User: My starting design is a 92-residue minibinder against a dystroglycan-like protein from Dorcoceras hygrometricum.

Starting design: SEEYQKSMDLVISATNIILIEKKDADDEEVQEEINKLLKAIREATDKVKDKDFKKEAAEFLKAVLEENEDLPSDIRKSLEEIVEKLEKEASQ

Target: MASSYISNALQINFDSVLGIQDNYGMVNMFRALEATGLRGFLGCSSVLYEQELEQFFDTTLIEDGDITCAVSGKYVAISASRFAGIFNLSTDGLIDLSEVPNDLVLQARTLFSKSGTPVQFSCKKRLLKYEFCLLNDILAKAISVKAGSFDVVTHERFLMMTAIHFGVKINWSTILFEVLKEMVDRPQKEPRVLGLKFVFFLRATLRLLWERQQSFLP

Predicted starting complex, target first:
């Protein structure tokens, strides 16, 4: 293989998936994801820049709410608003997932259920219909800071899934930027969690580096 | 061409979703959804006549097969059949 490394990043082109025939549940789930504005974050292609990523991890700090680092001899500062702009993320809506309307959460417990019996907030993902199992796995791989099994849908992910499905307006830029700051502030020790931070940092860091490189090229 | 790029994007995206789902392939509902994704890959690879597309798609799927030793045997077999067809068509 020309590359022995397949990126851990989820490289899913939303337009392609939305055009697949006879897969109504999956297509509706991706349509709901697109409507949230998460497409720019979840569908972003990634390129491995191992040396630059190591420099990012070695130099990154939180300064006045911004993420700062030094990569290839250049100082980079990522504010919440710059992060939102990089990924075209929603800046409006709920920042506290516990405020997702309880009636929608109760509806989701039945709607997401494979058997039709209401599931618990922290349930085994196999109790869910296929498209919601897939949604859980996408969110867990893209957003979670904690290493662990994806076999259990956490309460937090259940709230995210409910908000996505019912179109509840969520301030995803704030939520995701806080996740990134948490990764920066508390380095992970496990390789699997490091892989998730790698994917997340690649999208944020390399986007900025490529934009600067293109502004210097004719 | 637009058709080339759309079909390559579909092959990559559908394959990546299969790779997410492969550990749950013993679930009948998951297996049915994987089969729909495989069908979409077959249709996309059949639709585009461009030999460079056939070669690129085959190379991508071969890389997936080589790097995923834990694929369930029916998924592996289906992808191998698609690769064989693509390679035959690319070399005609």
């Amino acid at each position: 293989m020309a590359s022995s490394y397949i990126s851990n990043a989820l490289q899913i082109n939303f337009d392609s998936v939305l055009g697949i025939q006879d897969n109504y549940g999956m297509v509706n789930m991706f349509r709901a994801l697109e409507a949230t504005g998460l497409r720019g974050f979840l569908g972003c292609s990634s390129v491995l820049y191992e040396q630059e990523l190591e420099q990012f991890f070695d130099t990154t700090l939180i300064e006045d709410g911004d993420i700062t680092c030094a990569v290839s001899g250049k100082y980079v500062a990522i504010s919440a608003s710059r992060f939102a702009g990089i990924f075209n993320l929603s800046t409006d809506g709920l920042i506290d997932l516990s405020e997702v309307p309880n009636d929608l959460v109760l509806q989701a417990r039945t709607l997401f259920s494979k058997s039709g019996t209401p599931v618990q907030f922290s349930c085994k993902k196999r109790l869910l219909k296929y498209e919601f199992c897939l949604l859980n796995d996408i969110l867990a791989k893209a957003i979670s800071v904690k290493a662990g099994s994806f076999d259990v849908v956490t309460h937090e992910r259940f709230l995210m899934m409910t908000a996505i499905h019912f179109g509840v307006k969520i301030n995803w830029s704030t939520i995701l930027f806080e996740v990134l700051k948490e990764m920066v502030d508390r380095p992970q020790k496990e390789p699997r969690v490091l892989g998730l931070k790698f994917v997340f940092f690649l999208r944020a860091t390399l986007r900025l580096l490529w934009e600067r490189q293109q502004s210097f090229l004719p | 061409s637009e058709e080339y790029q759309k079909s390559m994007d579909l092959v990559i995206s559908a394959t990546n979703i299969i790779l997410i789902e492969k550990k749950d392939a013993d679930d009948e509902e998951v297996q049915e959804e994987i089969n729909k994704l495989l069908k979409a890959i077959r249709e996309a690879t059949d639709k585009v006549k461009d030999k460079d597309f056939k070669k690129e798609a085959a190379e991508f799927l071969k890389a997936v097969l080589e790097e995923n030793e834990d694929l369930p045997s029916d998924i592996r077999k289906s992808l191998e059949e698609i690769v064989e067809k693509l390679e035959k068509e690319a070399s005609q």

How does it sit?

Model: The structures are modelled and the binding effects predicted from them, not measured. On the binder's first helix, Ile17 nestles among the target's hydrophobic Ile12, Val17, Met26, Phe30 and Leu134. On its second, Glu33 meets target Asn23 and Tyr130, and Leu37 meets target Met26. Binder Asp24, Asp26 and Asp27 form salt bridges with a basic patch comprising target Lys114, Lys125 and Arg126.

User: Do the binder substitutions K23D and L37F raise binding?

Model: They do, greatly, in the prediction. Binder Lys23 only grazes target Arg126, whereas Asp23 forms a salt bridge with target Lys141. Binder residue 37 moves from target Met26 to Val17 and Ile20 as the pose shifts. Better charge matching and a larger hydrophobic side chain may both help. This becomes the working design.

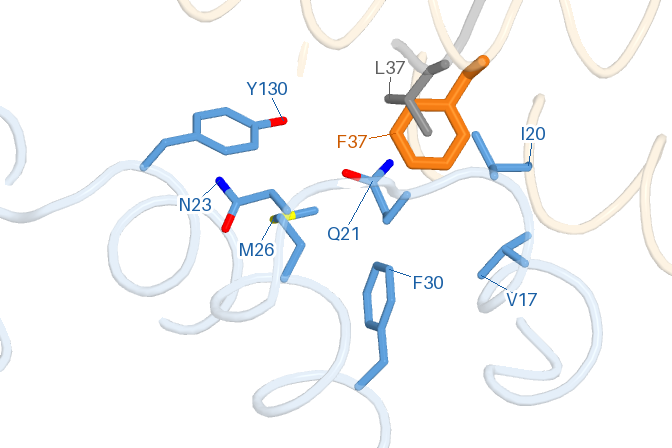
L37F near target Val17, Ile20 and Met26, with the old side chain gray, the new one orange and target residues blue. These views use one predicted model apiece and draw its polar contacts as dashes; the text counts only contacts that most of the models share.

User: How would S13Y with K36V affect complex formation?

Model: It is predicted to be strongly disfavoured, so neither is kept. Binder Tyr13 reaches target Val17 but loses serine's hydrogen bond to the target Asn13 backbone. Binder Val36 gives up lysine's salt bridge with target Asp22. The pose shifts, and the added packing apparently cannot repay these losses.

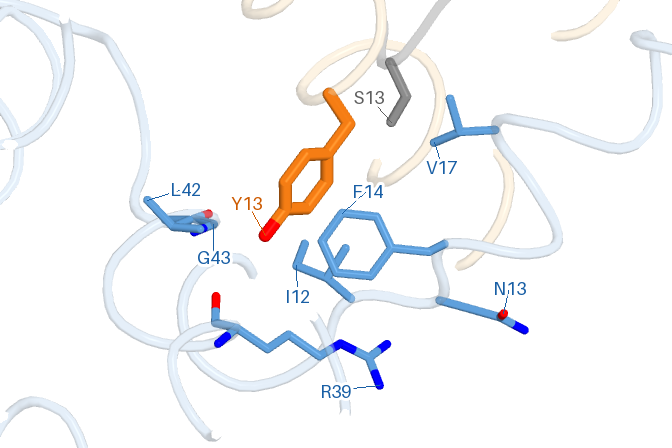
S13Y beside target Ile12, Asn13 and Val17.

User: Do L10F, S13Q and E21M improve binding, or are they a liability?

Model: They are a serious predicted liability and are dropped. In the working design, Leu10 touches target Ile20, Ser13 bonds to the target backbone and Glu21 bonds to target Tyr130. The variant cannot be placed reliably, so its contacts offer no explanation.

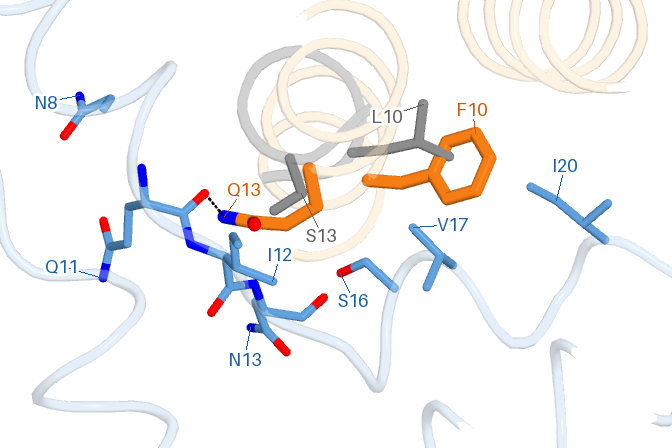
S13Q and L10F with target Ile12, Asn13, Ser16 and Ile20.

User: Say whether L19D with E67Y raises binding.

Model: It doesn't; predicted binding falls, and the working design stands. Binder residue 19 skims target Lys141 either way, while Tyr67 loses glutamate's faint contact with target Tyr5 and Ser7. These small changes don't explain the drop.

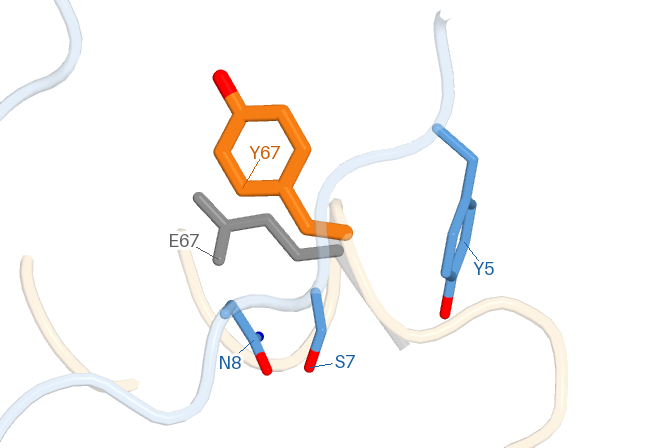
E67Y with target Tyr5, Ser7 and Asn8.

User: Predict the effect of I20D, E29L and A40L on complex formation.

Model: It is expected to be heavily disfavoured, so all are discarded. Binder Ile20 ordinarily lies against target Leu10, Asp137 and Ile138, binder Glu29 pairs with target Lys114, and binder Ala40 touches target Ile20. No dependable pose emerges. Putting a charge among hydrophobic neighbours and removing a salt bridge are plausible costs.

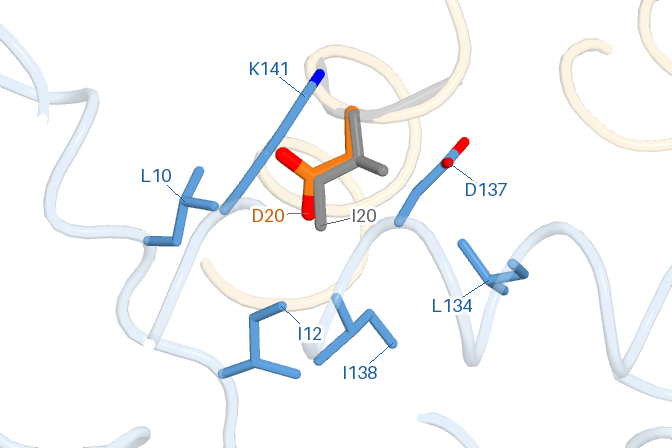
I20D laid onto the earlier pose, with target Leu10, Asp137 and Ile138.

User: Are A14E, I17A and D24P an improvement or a liability?

Model: A severe liability, by prediction, and none is retained. The variant's placement is uncertain. Alanine probably cannot replace binder Ile17 against target Ile12, Val17, Phe30 and Leu134, and proline cannot keep binder Asp24's salt bridge to target Lys125. Binder Glu14 would also bring charge near target Val17 and Ile20.

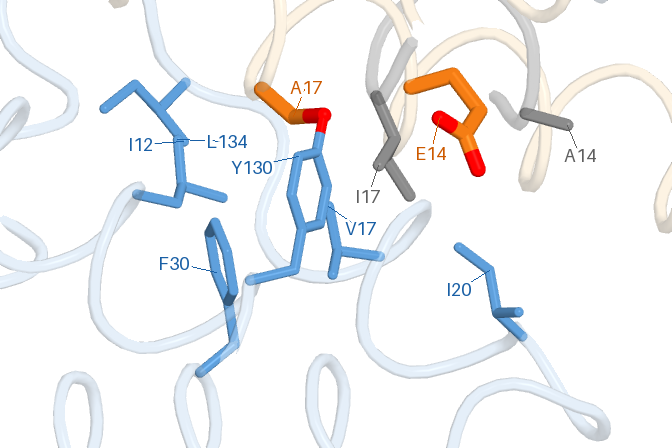
I17A and A14E with target Ile12, Val17, Ile20 and Phe30.

User: Does E33F raise binding?

Model: It does in the model. Binder Glu33 rests only on target Tyr130, while Phe33 also reaches target Gln21, Met26 and Leu134. An aromatic ring seems to suit this largely hydrophobic patch better than a carboxylate. E33F joins the working design.

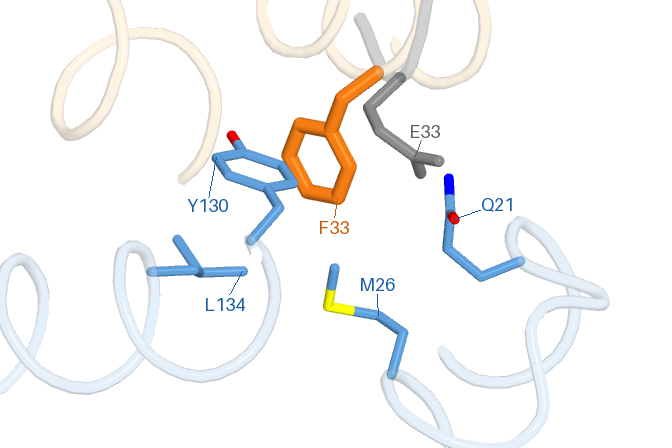
E33F among target Gln21, Met26, Tyr130 and Leu134.

User: What happens to complex formation with I17R, F33E and F37L?

Model: It is predicted to be much less favourable, so the working design stays. This trial removes both binder rings that cover the target's Val17, Ile20, Met26 and Tyr130. It also puts a charge where binder Ile17 meets target Ile12 and Phe30. Either could hurt, though no trustworthy pose shows how.

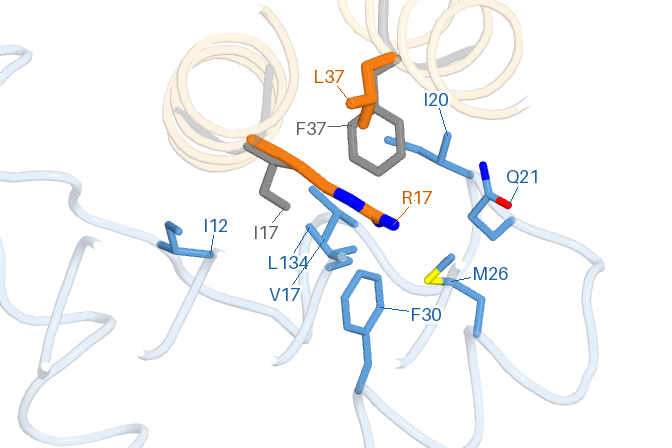
I17R and F37L laid onto the earlier pose, with target Ile12, Val17, Ile20 and Phe30.

User: Does A14L help binding or hinder it?

Model: It sharply hinders predicted binding and is rejected. Binder Ala14 hardly reaches target Val17 and Ile20. With leucine there, touching target Ser16, the pose shifts and binder Phe33 loses target Gln21 and Leu134. A small residue may be needed for the helices to seat properly.

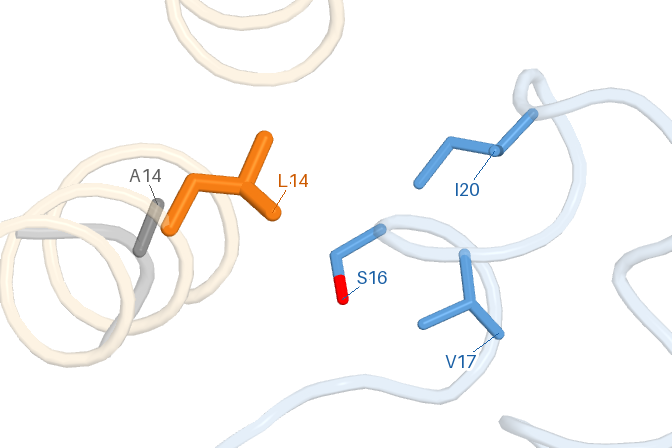
A14L near target Ser16, Val17 and Ile20.

User: Say whether E29K with F33W raises binding.

Model: It doesn't; computed binding falls steeply, and neither is kept. Binder Lys29 still touches target Tyr130 but loses the salt bridge to target Lys114. Binder Trp33 gains target Asn23 and loses Leu134. The trial cannot separate the charge reversal from the bulkier ring.

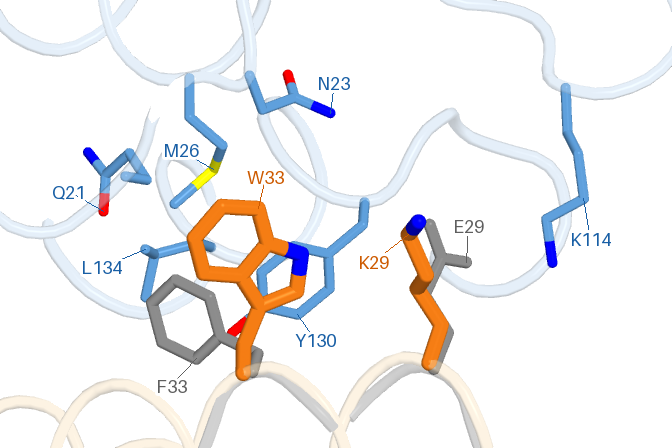
F33W and E29K with target Asn23, Lys114, Tyr130 and Leu134.

User: Predict how S13T, E21M and E69P affect complex formation.

Model: It is predicted to be favoured, and all three enter the working design. Binder Thr13 keeps the hydrogen bond to the target Asn13 backbone and adds contact with target Ser16. Binder Met21 still lies against target Tyr130 and Leu134, giving up a hydrogen bond to the tyrosine but removing a negative charge near target Asp137, which may ease repulsion. Binder residue 69 has no lasting target contact in either form. Individual contributions remain unresolved.

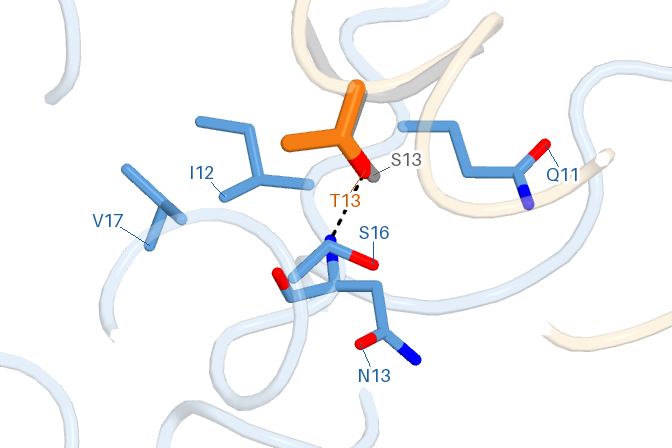
S13T beside target Ile12, Asn13 and Ser16.

User: Do K6R, I17T and F60L improve binding, or are they a liability?

Model: They are a major predicted liability and are set aside. The binder adopts a different pose, with residue 17 touching target Leu134 instead of Val17 and Phe30. Binder Leu60 loses phenylalanine's contact with target Tyr5, and binder Arg6 loses a marginal one with target Ser16. Reduced hydrophobic packing is a likely cause.

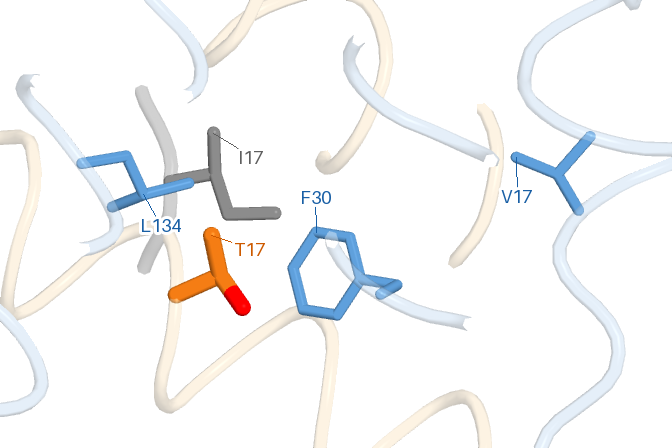
I17T with target Val17, Phe30 and Leu134.

User: Does L10F alone raise binding?

Model: No, it greatly lowers modelled binding, so leucine stays. Binder Leu10 sits against target Ser16 and Ile20, whereas phenylalanine meets target Ile12 and Val17 in a different pose. The rigid ring may not fit the original arrangement.

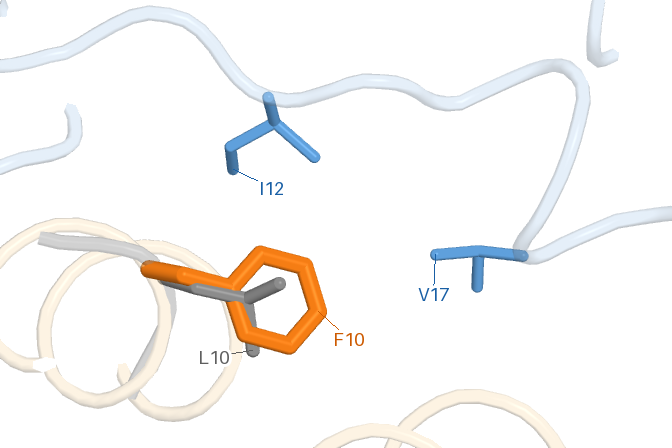
L10F with target Ile12 and Val17, the old binder laid onto the new pose.

User: How does complex formation fare with I17V, D24I and E67W?

Model: It is predicted to be strongly disfavoured, and none carries forward. The binder's shorter Val17 scarcely reaches the target. Its Ile24 touches target Arg126 and Cys133 but forfeits salt bridges to Lys125 and Arg126. Its Trp67 trades hydrogen bonds with target Ser7 for contact with target Ala2 and Tyr5. The new packing seems a poor exchange.

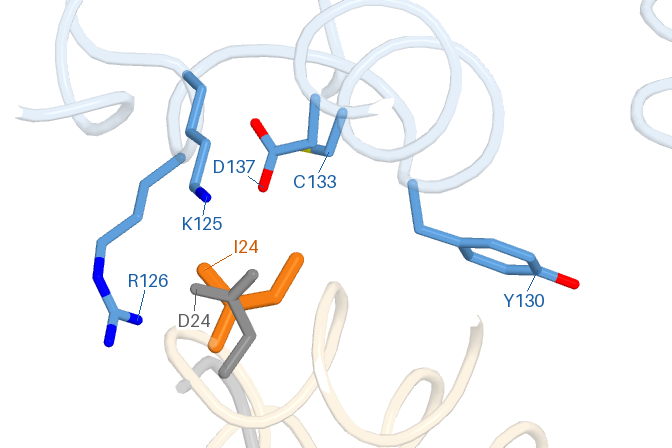
D24I near target Lys125, Arg126 and Cys133.

User: Is I17M with F37L a gain or a liability?

Model: A large liability in the prediction, so both are dropped. Binder Met17 adds target Ile12 and Leu134 to its neighbours, while binder Leu37 keeps target Ile20 but loses Val17 and Gln21. Losing the ring, or confining a flexible methionine, may outweigh the added contacts.

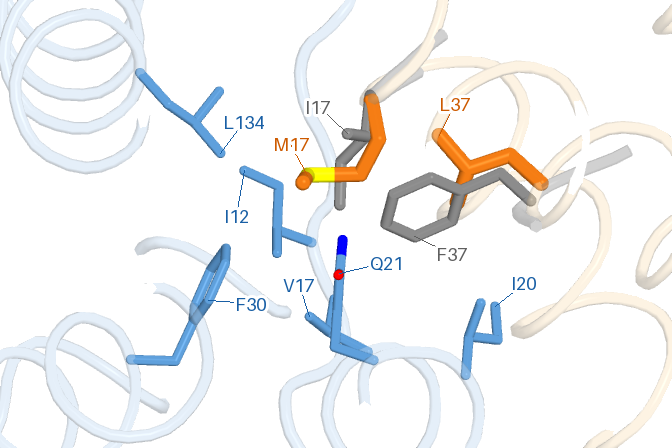
I17M and F37L with target Ile12, Val17, Ile20 and Phe30.

User: Say whether F37Y raises binding.

Model: It doesn't; predicted binding is about flat. Either ring lies against target Val17, Ile20 and Gln21, suggesting that the hydroxyl adds little. The working design keeps Phe37.

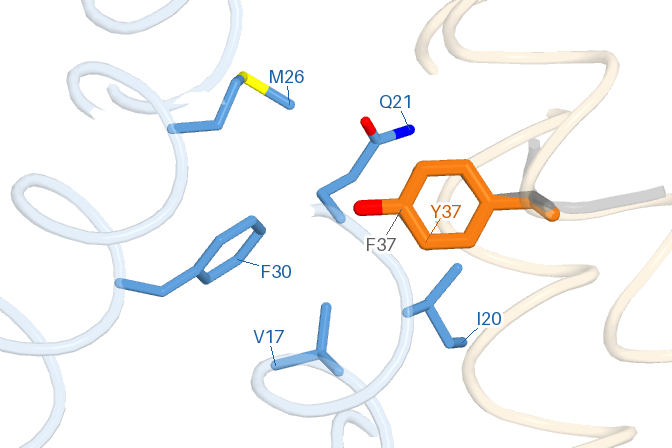
F37Y against target Val17, Ile20 and Gln21.

User: Which design comes out best, and what does this target want?

Model: The best carries S13T, E21M, K23D, E33F, L37F and E69P. It is predicted to bind far better than the start, with a confidently modelled interface.

Its sequence: SEEYQKSMDLVITATNIILIMKDDADDEEVQEFINKFLKAIREATDKVKDKDFKKEAAEFLKAVLEENPDLPSDIRKSLEEIVEKLEKEASQ

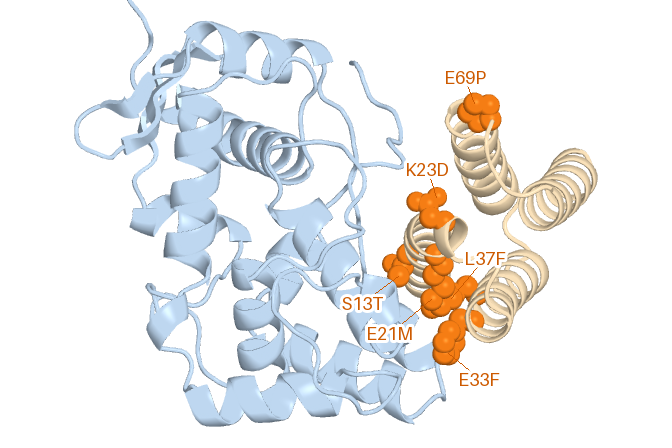
The final complex, with the target pale blue, the binder pale orange and side chains that differ from the start as orange spheres.

The predictions favour a hydrophobic centre on the binder's first two helices: Ile17 against target Val17 and Phe30, Ile20 and Met21 against target Leu134, Phe33 against target Met26 and Tyr130, and phenylalanine or tyrosine at 37 against target Val17 and Ile20. Only Phe33 has its benefit shown in isolation.

Around that centre, they favour a small residue such as threonine at binder position 13, bonded to the target backbone. They also favour acidic binder residues at 23, 24, 26 and 27 facing the target's basic patch, and binder Lys36 opposite target Asp22.

They argue against phenylalanine at binder position 10 and leucine at 14. Less directly, since these come from combined substitutions, they argue against shrinking or charging binder Ile17, charging binder Ile20, placing bulky residues at 13, and trading the surrounding salt bridges for hydrophobic contact.